Biochemist: The target is a DUF4065 domain-containing protein, and the site is a mostly helical surface with some strands and loops. The binder is a 63-residue minibinder.

Target sequence: MYSPVQIANKFITLGNQHHNPLTHMQLQKLTYIAHGYYLALTGKPLLNECVSAWKYGPVIPGMYDAFKDYGNKPVTNVAVAPFGGIVTMDPQAESIIGAVYKFYGSKNGIELSTLTHMPGTPWSQAYNGIGSSIISNDAIKAYYHDLLNNRQQCQGL

Starting binder: QFNAEEFLKDNPEIAKFFANGGYGASLERLREVLRELAKEYGDEFSEEDVDKFIDAIEKALSQ

Backbone model:
């Protein structure tokens, strides 16, 4: 398991390498999506923190303080504290982060928000309409398991 | 620039969700959610950007 900031730092590095610096909103969604695919493919959580269902989608609160000073501007520097720097991760985590960047890294905030707010998503099932709640890893795992199965079926067409 | 047809092709689960004949109500629910996001994160995208996105998706689905 890794901190959300460690995962975000991987995406910041990938964005910079591809001349595609990412916003805080994009980093939140990419980190959440990577956690979902890692759960579905490995059975283990990627993140060492819970994902919350906020009014405006799945949010990883531990990332907020690291990047809030950027506002809506691209995040150009990796975060140092409290779990800063770039770490070498297990090969599955590195592969999944790379694949998530490849397929989702060019999507804008509206596209990523659409993918995470659709009815039937883990957020839509966990959000109680009053305040924040935790989105269970079991619900996230099941959803991304279905995404993988559906993509295999569509590729057969 | 946003390409709705490519977005639906790349995300077949989204296309399947809307394909069952009732997509108008589901698109309007999505529009309202995304418009609320635009109000909160107005510096990232506007309500006008949301409407353009939803209208482009609706057009692509009707073809």
């Amino acid at each position: 398991m890794y901190s959300p900031v460690q995962i975000a730092n991987k995406f910041i590095t990938l964005g910079n390498q591809h001349h595609n610096p990412l916003t805080h909103m994009q980093l939140q969604k990419l980190t959440y999506i990577a956690h979902g695919y890692y759960l579905a493919l490995t059975g283990k959580p990627l993140l060492n923190e819970c994902v919350s269902a906020w009014k405006y989608g799945p949010v990883i609160p531990g990332m907020y303080d690291a990047f809030k000073d950027y506002g809506n501007k691209p995040v150009t520097n990796v975060a140092v504290a409290p779990f800063g720097g770039i770490v070498t991760m297990d090969p599955q985590a590195e592969s999944i982060i790379g694949a998530v960047y490849k397929f989702y890294g060019s999507k804008n905030g509206i596209e990523l928000s659409t993918l995470t707010h659709m009815p039937g998503t883990p957020w839509s099932q966990a959000y109680n309409g009053i305040g924040s709640s935790i989105i269970s890893n079991d619900a996230i795992k099941a959803y991304y398991h279905d995404l993988l199965n559906n993509r295999q079926q569509c590729q057969g067409l | 620039q946003f390409n709705a047809e490519e977005f639906l092709k790349d995300n077949p689960e989204i296309a399947k969700f809307f394909a069952n004949g009732g997509y108008g109500a589901s698109l309007e629910r999505l529009r309202e959610v995304l418009r609320e996001l635009a109000k909160e994160y107005g510096d990232e995208f506007s309500e006008e950007d949301v409407d353009k996105f939803i209208d482009a998706i609706e057009k692509a689905l009707s073809q």

Structural biologist: All the structures and binding outcomes here are computed, not measured. The starting binder has no reliable placement on the target.

Biochemist: Round 1 makes the binder replacements F7->R in helix 1 and F53->Q in helix 4. What happens?

Structural biologist: Computed binding goes down. Two aromatic side chains become polar, but neither design docks convincingly, so contacts cannot explain it. The starting binder remains the current lead.

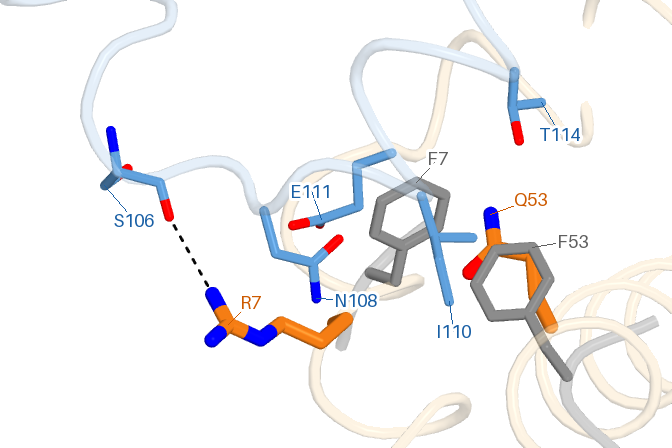
F7->R and F53->Q near target I110, E111 and T114, with the old binder laid onto the new pose, old side chains gray, new ones orange and target residues blue. These views use one predicted model apiece and draw its polar contacts as dashes; the description keeps to bonds found in a majority of the models.

Biochemist: What about F2->I in the opening loop and E13->K in helix 2?

Structural biologist: Predicted binding is reduced, and both are dropped. With a ring removed and a charge reversed, the binder still has no dependable pose to interpret.

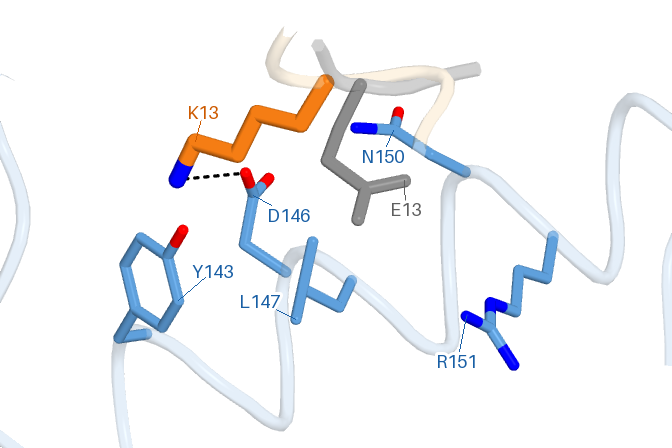
E13->K near target D146, L147 and R151.

Biochemist: Round 3 tries D43->N and F45->M, in the loop after helix 3.

Structural biologist: This is expected to be a weaker binder, so neither stays. The loop loses a charge and a ring, and its position on the target remains uncertain.

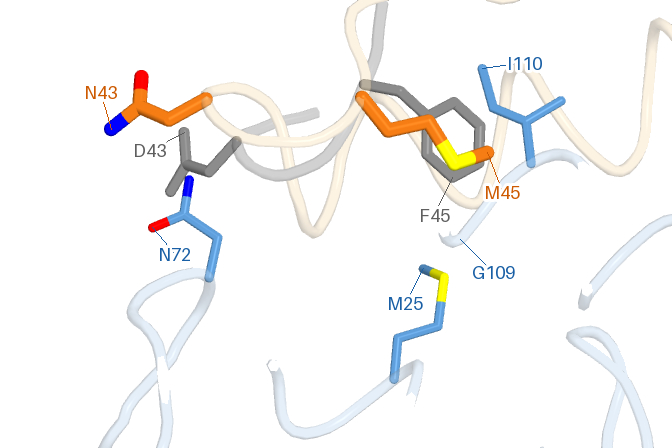
F45->M and D43->N near target M25, N72 and I110.

Biochemist: And I14->V in helix 2 with E40->Y in helix 3?

Structural biologist: Computed binding goes up, making this the current lead. The binder now has a credible pose, with the smaller V14 against target M118 and the Y40 ring against target Y56. Either replacement could be responsible.

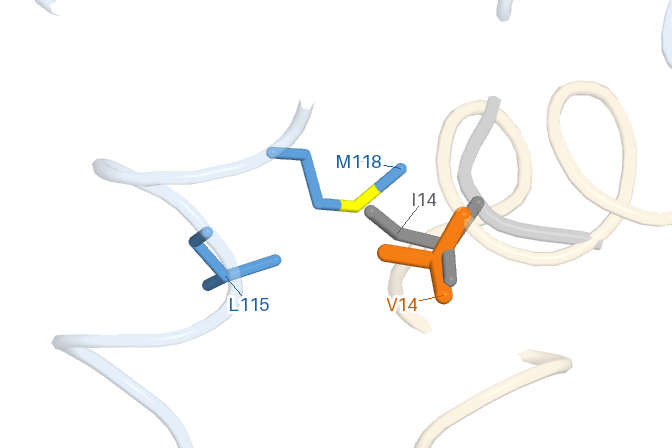
I14->V beside target L115 and M118.

Biochemist: Round 5 brings L30->I in helix 3 and D43->E.

Structural biologist: Predicted binding is reduced, and both are discarded. Binder L30 touches target T114, and D43 has a backbone hydrogen bond with target N72. With the replacements the pose becomes uncertain, so the cause is unclear.

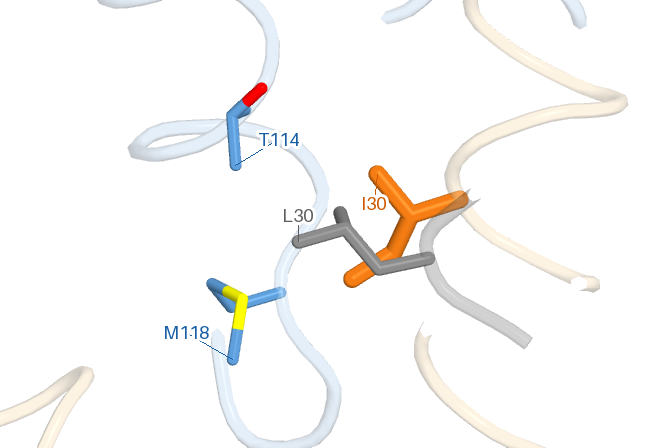
L30->I near target T114 and M118.

Biochemist: What does L30->F do alone?

Structural biologist: It improves predicted binding and is carried forward. Leucine meets only target T114, while the ring also reaches M118 and P119. That wider nonpolar coverage probably outweighs the contacts lost by binder F7, V33 and L34.

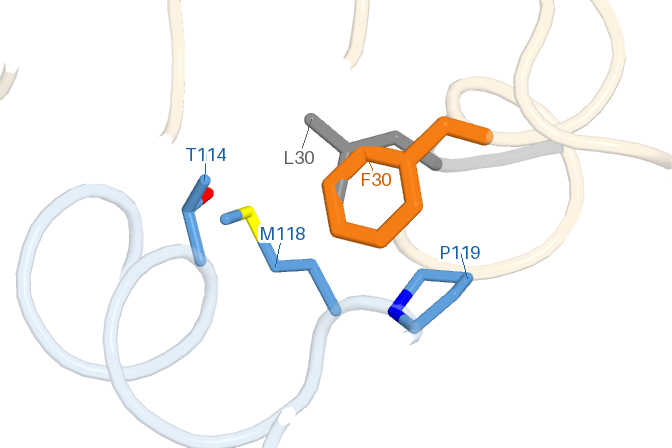
L30->F beside target T114, M118 and P119.

Biochemist: Round 7 changes neighboring loop residues, D43->N and E44->D.

Structural biologist: Predicted binding is essentially unchanged, so the current lead stands. Binder N43 only grazes target N72. The shorter D44 loses target M25 but keeps the hydrogen bond to T23.

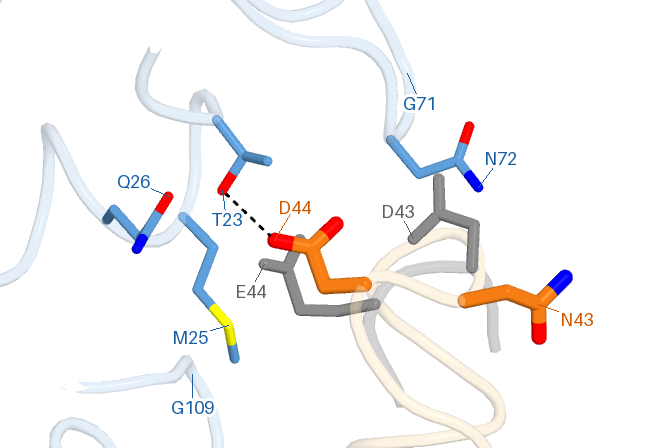
E44->D and D43->N near target T23, M25 and N72.

Biochemist: How about F17->N in helix 2 and L37->E in helix 3?

Structural biologist: Computed binding goes up sharply, and both are kept. Like the phenylalanine, binder N17 lies against target M118 and P119, but it adds a hydrogen bond to the P119 backbone. Binder E37 keeps leucine's contact with target Y56 and gains hydrogen bonds to S113 and H117. Both plausibly satisfy polar groups that a hydrocarbon can only cover. Binder F18 also gains contact with target M118 and P119.

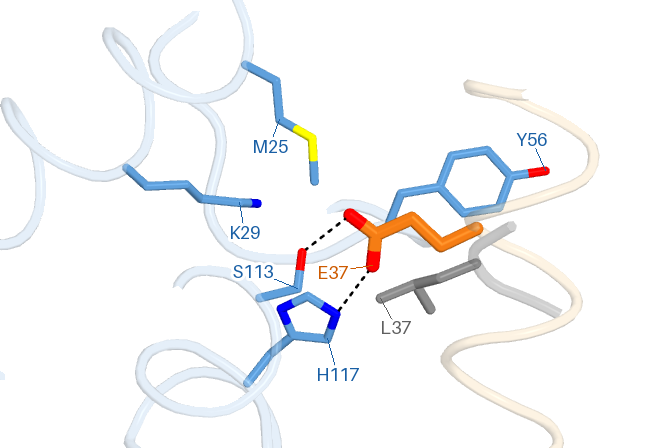
L37->E among target Y56, S113 and H117.

Biochemist: Round 9 combines E37->L, Y40->E and E44->D.

Structural biologist: A much weaker binder is expected, and the set is dropped. The pose is no longer reliable. Leucine cannot make binder E37's hydrogen bonds, and the Y40 ring that meets target W54 and Y56 is gone. This round alone cannot divide the blame.

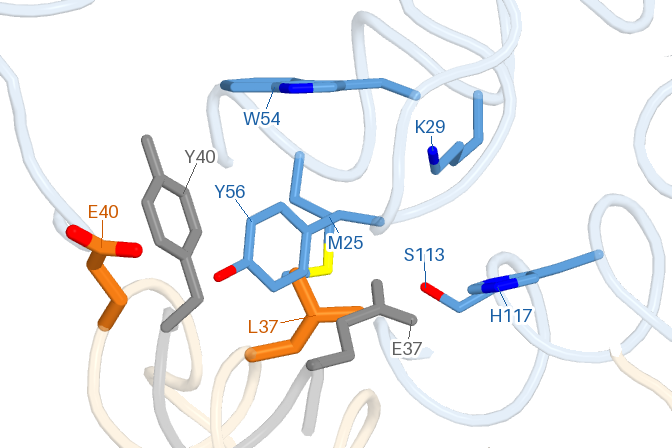
E37->L and Y40->E near target W54, Y56, S113 and H117.

Biochemist: What follows from R29->K in helix 3, with E37->Q and F45->M?

Structural biologist: Computed binding holds about level, and none is adopted. Binder position 29 has no lasting contact either way, and M45 meets target M25 and I110 as phenylalanine does. Binder Q37 still hydrogen-bonds to target S113 and H117, suggesting those bonds matter more than charge, although a new salt bridge from binder E36 to target K55 could be compensating.

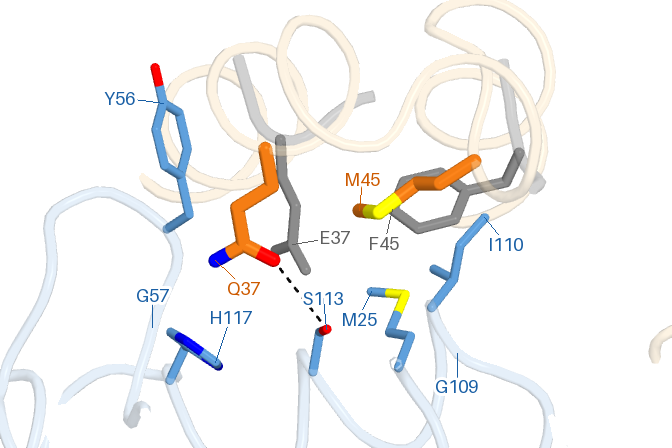
E37->Q and F45->M near target M25, I110, S113 and H117.

Biochemist: Round 11 has E13->Y, N17->T and E44->D.

Structural biologist: Predicted binding is reduced, so the current lead stays. Binder Y13 reaches target Y143 but gives up the salt bridge to R151. Binder T17 loses target M118 and the hydrogen bond to P119. The missing polar links are a likely cause.

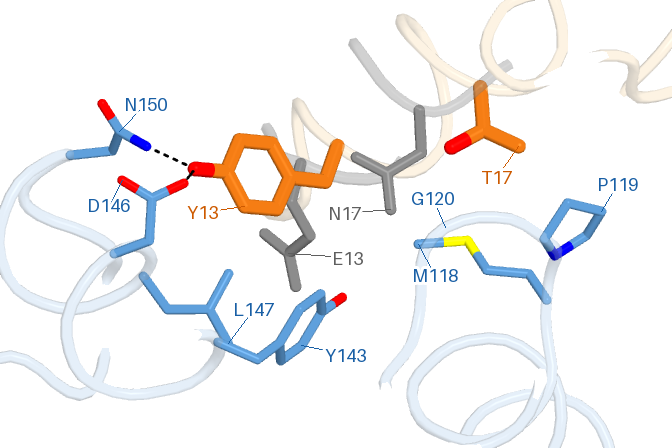
E13->Y and N17->T near target M118, P119, Y143 and L147.

Biochemist: And Y40->E by itself?

Structural biologist: Predicted binding is about the same, and the replacement is not kept. The binder trades ring contacts with target W54 and Y56 for a hydrogen bond and packing with Y64, apparently an even exchange. With round 7, this points to E37->L as the main problem in round 9.

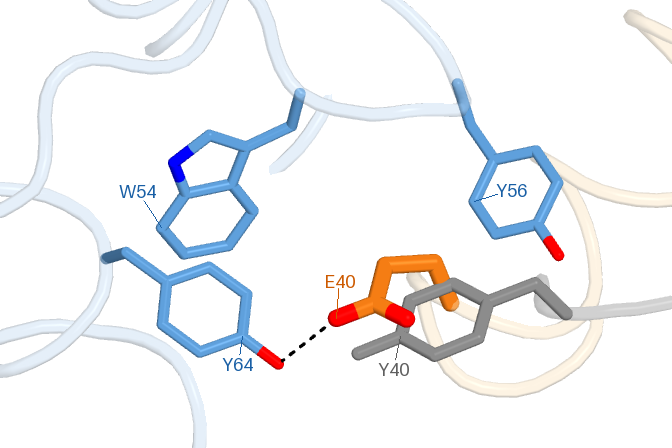
Y40->E near target W54, Y56 and Y64.

Biochemist: Round 13 puts F30->H, V33->L and Y40->E together in helix 3.

Structural biologist: This is expected to be a stronger binder and becomes the current lead. Binder H30 covers less than phenylalanine but hydrogen-bonds to target T114. Where binder V33 just brushes target H117, the longer leucine rests on W123. Binder E40 again bonds to target Y64. Since Y40->E alone is neutral, the gain probably involves position 30 or 33.

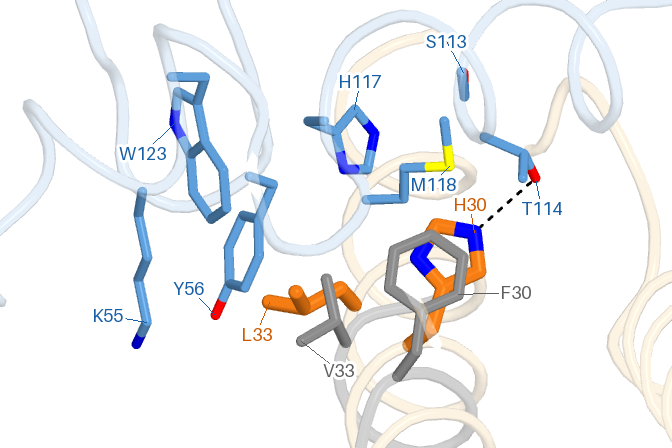
F30->H and V33->L near target T114, H117 and W123.

Biochemist: What about H30->F and E44->D, plus D49->A in helix 4?

Structural biologist: Computed binding hardly moves, and the current lead is retained. Binder F30 exchanges the hydrogen bond for contact with target H117 and M118. Binder D44 loses target T23 and M25, while position 49 only skims target I110 either way. Tolerance of either ring hints that binder L33 contributes to the previous gain.

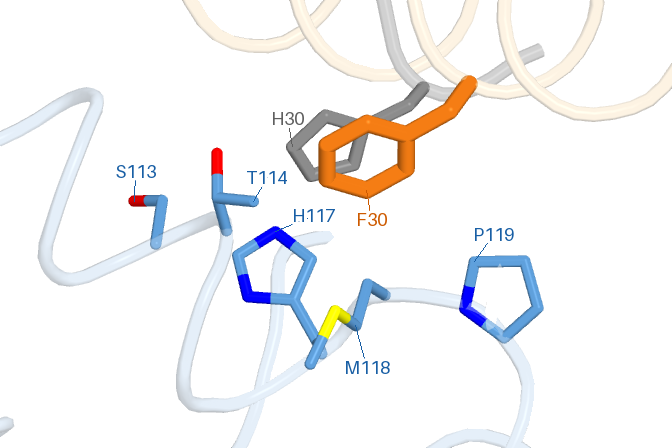
H30->F beside target T114, H117 and M118.

Biochemist: Round 15 pairs V14->I with E37->L.

Structural biologist: Computed binding goes down steeply, and both are rejected. Binder I14 keeps target M118 and adds L115. Binder L37 still touches target M25 and Y56, but loses the hydrogen bonds to S113 and H117 and the salt bridge that glutamate now makes with K29. Binder E40 also leaves target Y64. As in round 9, leucine facing polar groups is the likely fault.

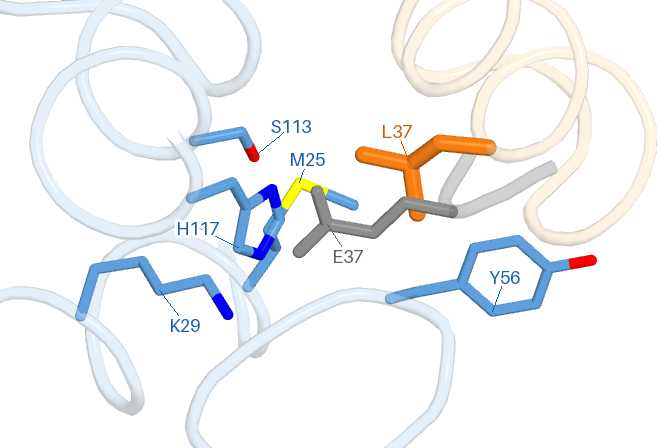
E37->L among target K29, Y56, S113 and H117.

Biochemist: How does A15->L in helix 2 fare with H30->F and F45->M?

Structural biologist: Predicted binding is greatly reduced, so none carries forward. Binder position 15 has no persistent target contact before or after, F30 again swaps a hydrogen bond for packing, and M45 keeps phenylalanine's partners. Other contacts come and go without clearly explaining the drop. A15->L is suspect because the other replacements each appear in neutral rounds, but it is not isolated.

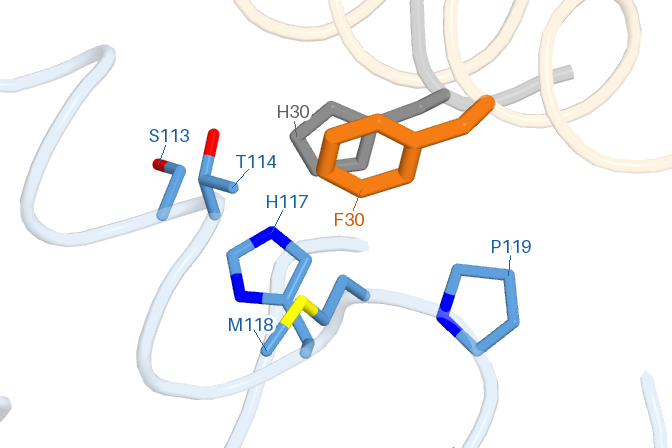
H30->F near target T114, H117, M118 and P119.

Biochemist: Round 17 tries R35->K in helix 3 with D43->N and E44->D.

Structural biologist: Predicted binding is roughly unchanged, leaving the current lead in place. Binder position 35 makes no stable contact, and the replaced loop residues lose their hydrogen bonds to target N72 and T23. Binder E37 also loses its salt bridge to target K29, again suggesting that its charge is secondary.

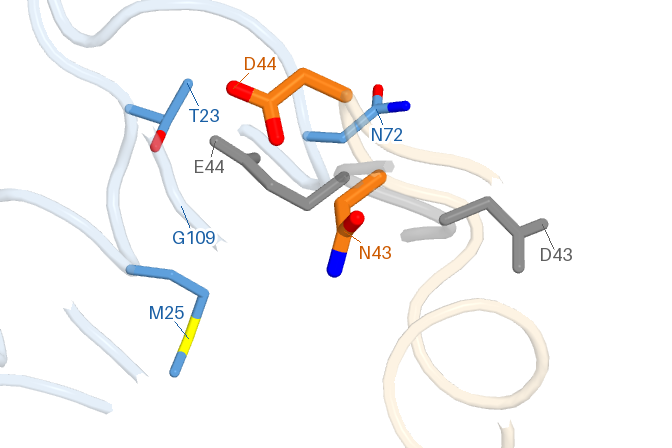
E44->D and D43->N near target T23, N72 and G109.

Biochemist: And D43->N with E44->D, leaving position 35 alone?

Structural biologist: Computed binding again stays about level, and neither is kept. Binder N43 retains the backbone hydrogen bond to target N72, while D44 scarcely reaches target T23 and loses M25. The contacts of binder E44 appear dispensable.

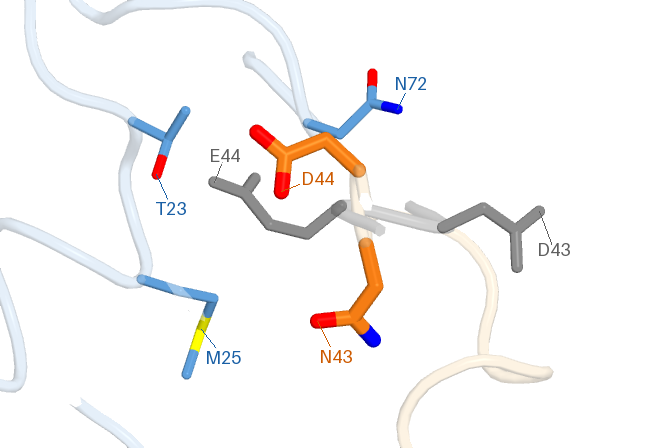
E44->D and D43->N beside target T23, M25 and N72.

Biochemist: Round 19 makes F7->S, E13->Y and F45->V.

Structural biologist: The result is expected to be a far weaker binder and is set aside. Binder S7 hydrogen-bonds to target E111 but lacks the ring's packing against E111 and L115. Binder Y13 loses target M118, L147 and the R151 salt bridge, and barely reaches C154. Binder V45 keeps target I110 but loses M25 and G109. Any of these losses could contribute.

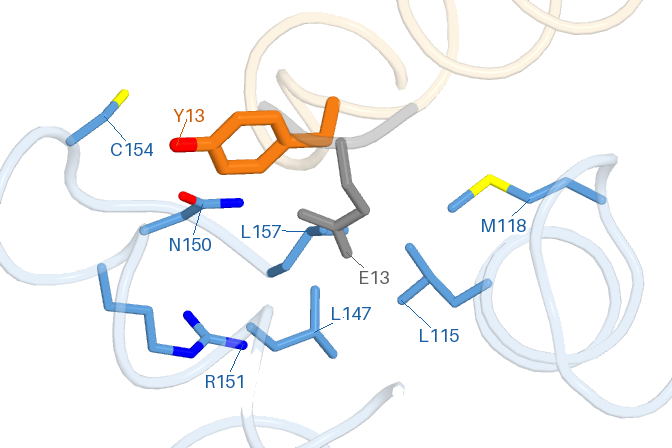
E13->Y near target M118, L147, R151 and C154.

Biochemist: Which design comes out best overall?

Structural biologist: The one from round 13: QFNAEEFLKDNPEVAKNFANGGYGASLERHRELLREEAKEYGDEFSEEDVDKFIDAIEKALSQ

It carries I14->V, F17->N, L30->H, V33->L and L37->E, with position 40 back at its original glutamate. Predicted binding is greatly improved over the start, and the modelled interface is confident.

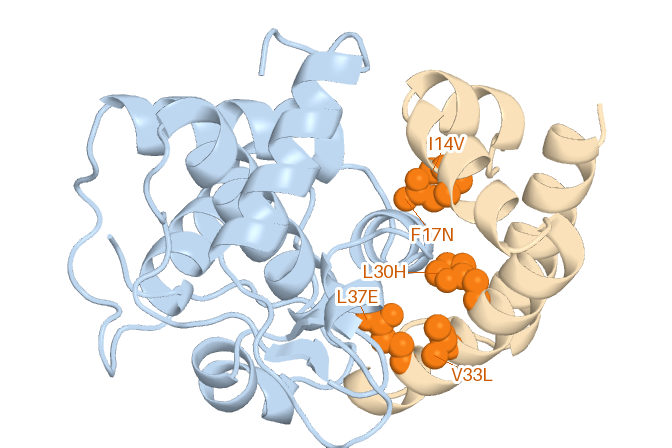
The whole final complex, with the target pale blue, the binder pale orange and side chains that differ from the start as orange spheres.

Biochemist: So what does this target want from a binder?

Structural biologist: The predictions most clearly favor a hydrogen-bonding side chain at binder position 37, glutamate or glutamine, facing target S113 and H117. In helix 2, they favor binder E13 pairing with target R151, V14 against target M118, and N17 bonding to the backbone of target P119, though that evidence comes from combined replacements.

Around those, they favor a ring at binder position 30, histidine or phenylalanine, over target T114, and probably leucine at 33 against target W123. Binder position 45 accepts bulky phenylalanine or methionine against target M25 and I110, and position 40 takes tyrosine or glutamate. Binder F7, F18, Y41 and F53 supply further modelled packing, while the loop tolerates N43 and D44.

The main thing to avoid is leucine at binder position 37. Predicted binding also falls in combinations that remove the binder's acid at 13 or its ring at 7, or that put leucine at 15, threonine at 17 or valine at 45, although their individual effects remain unknown.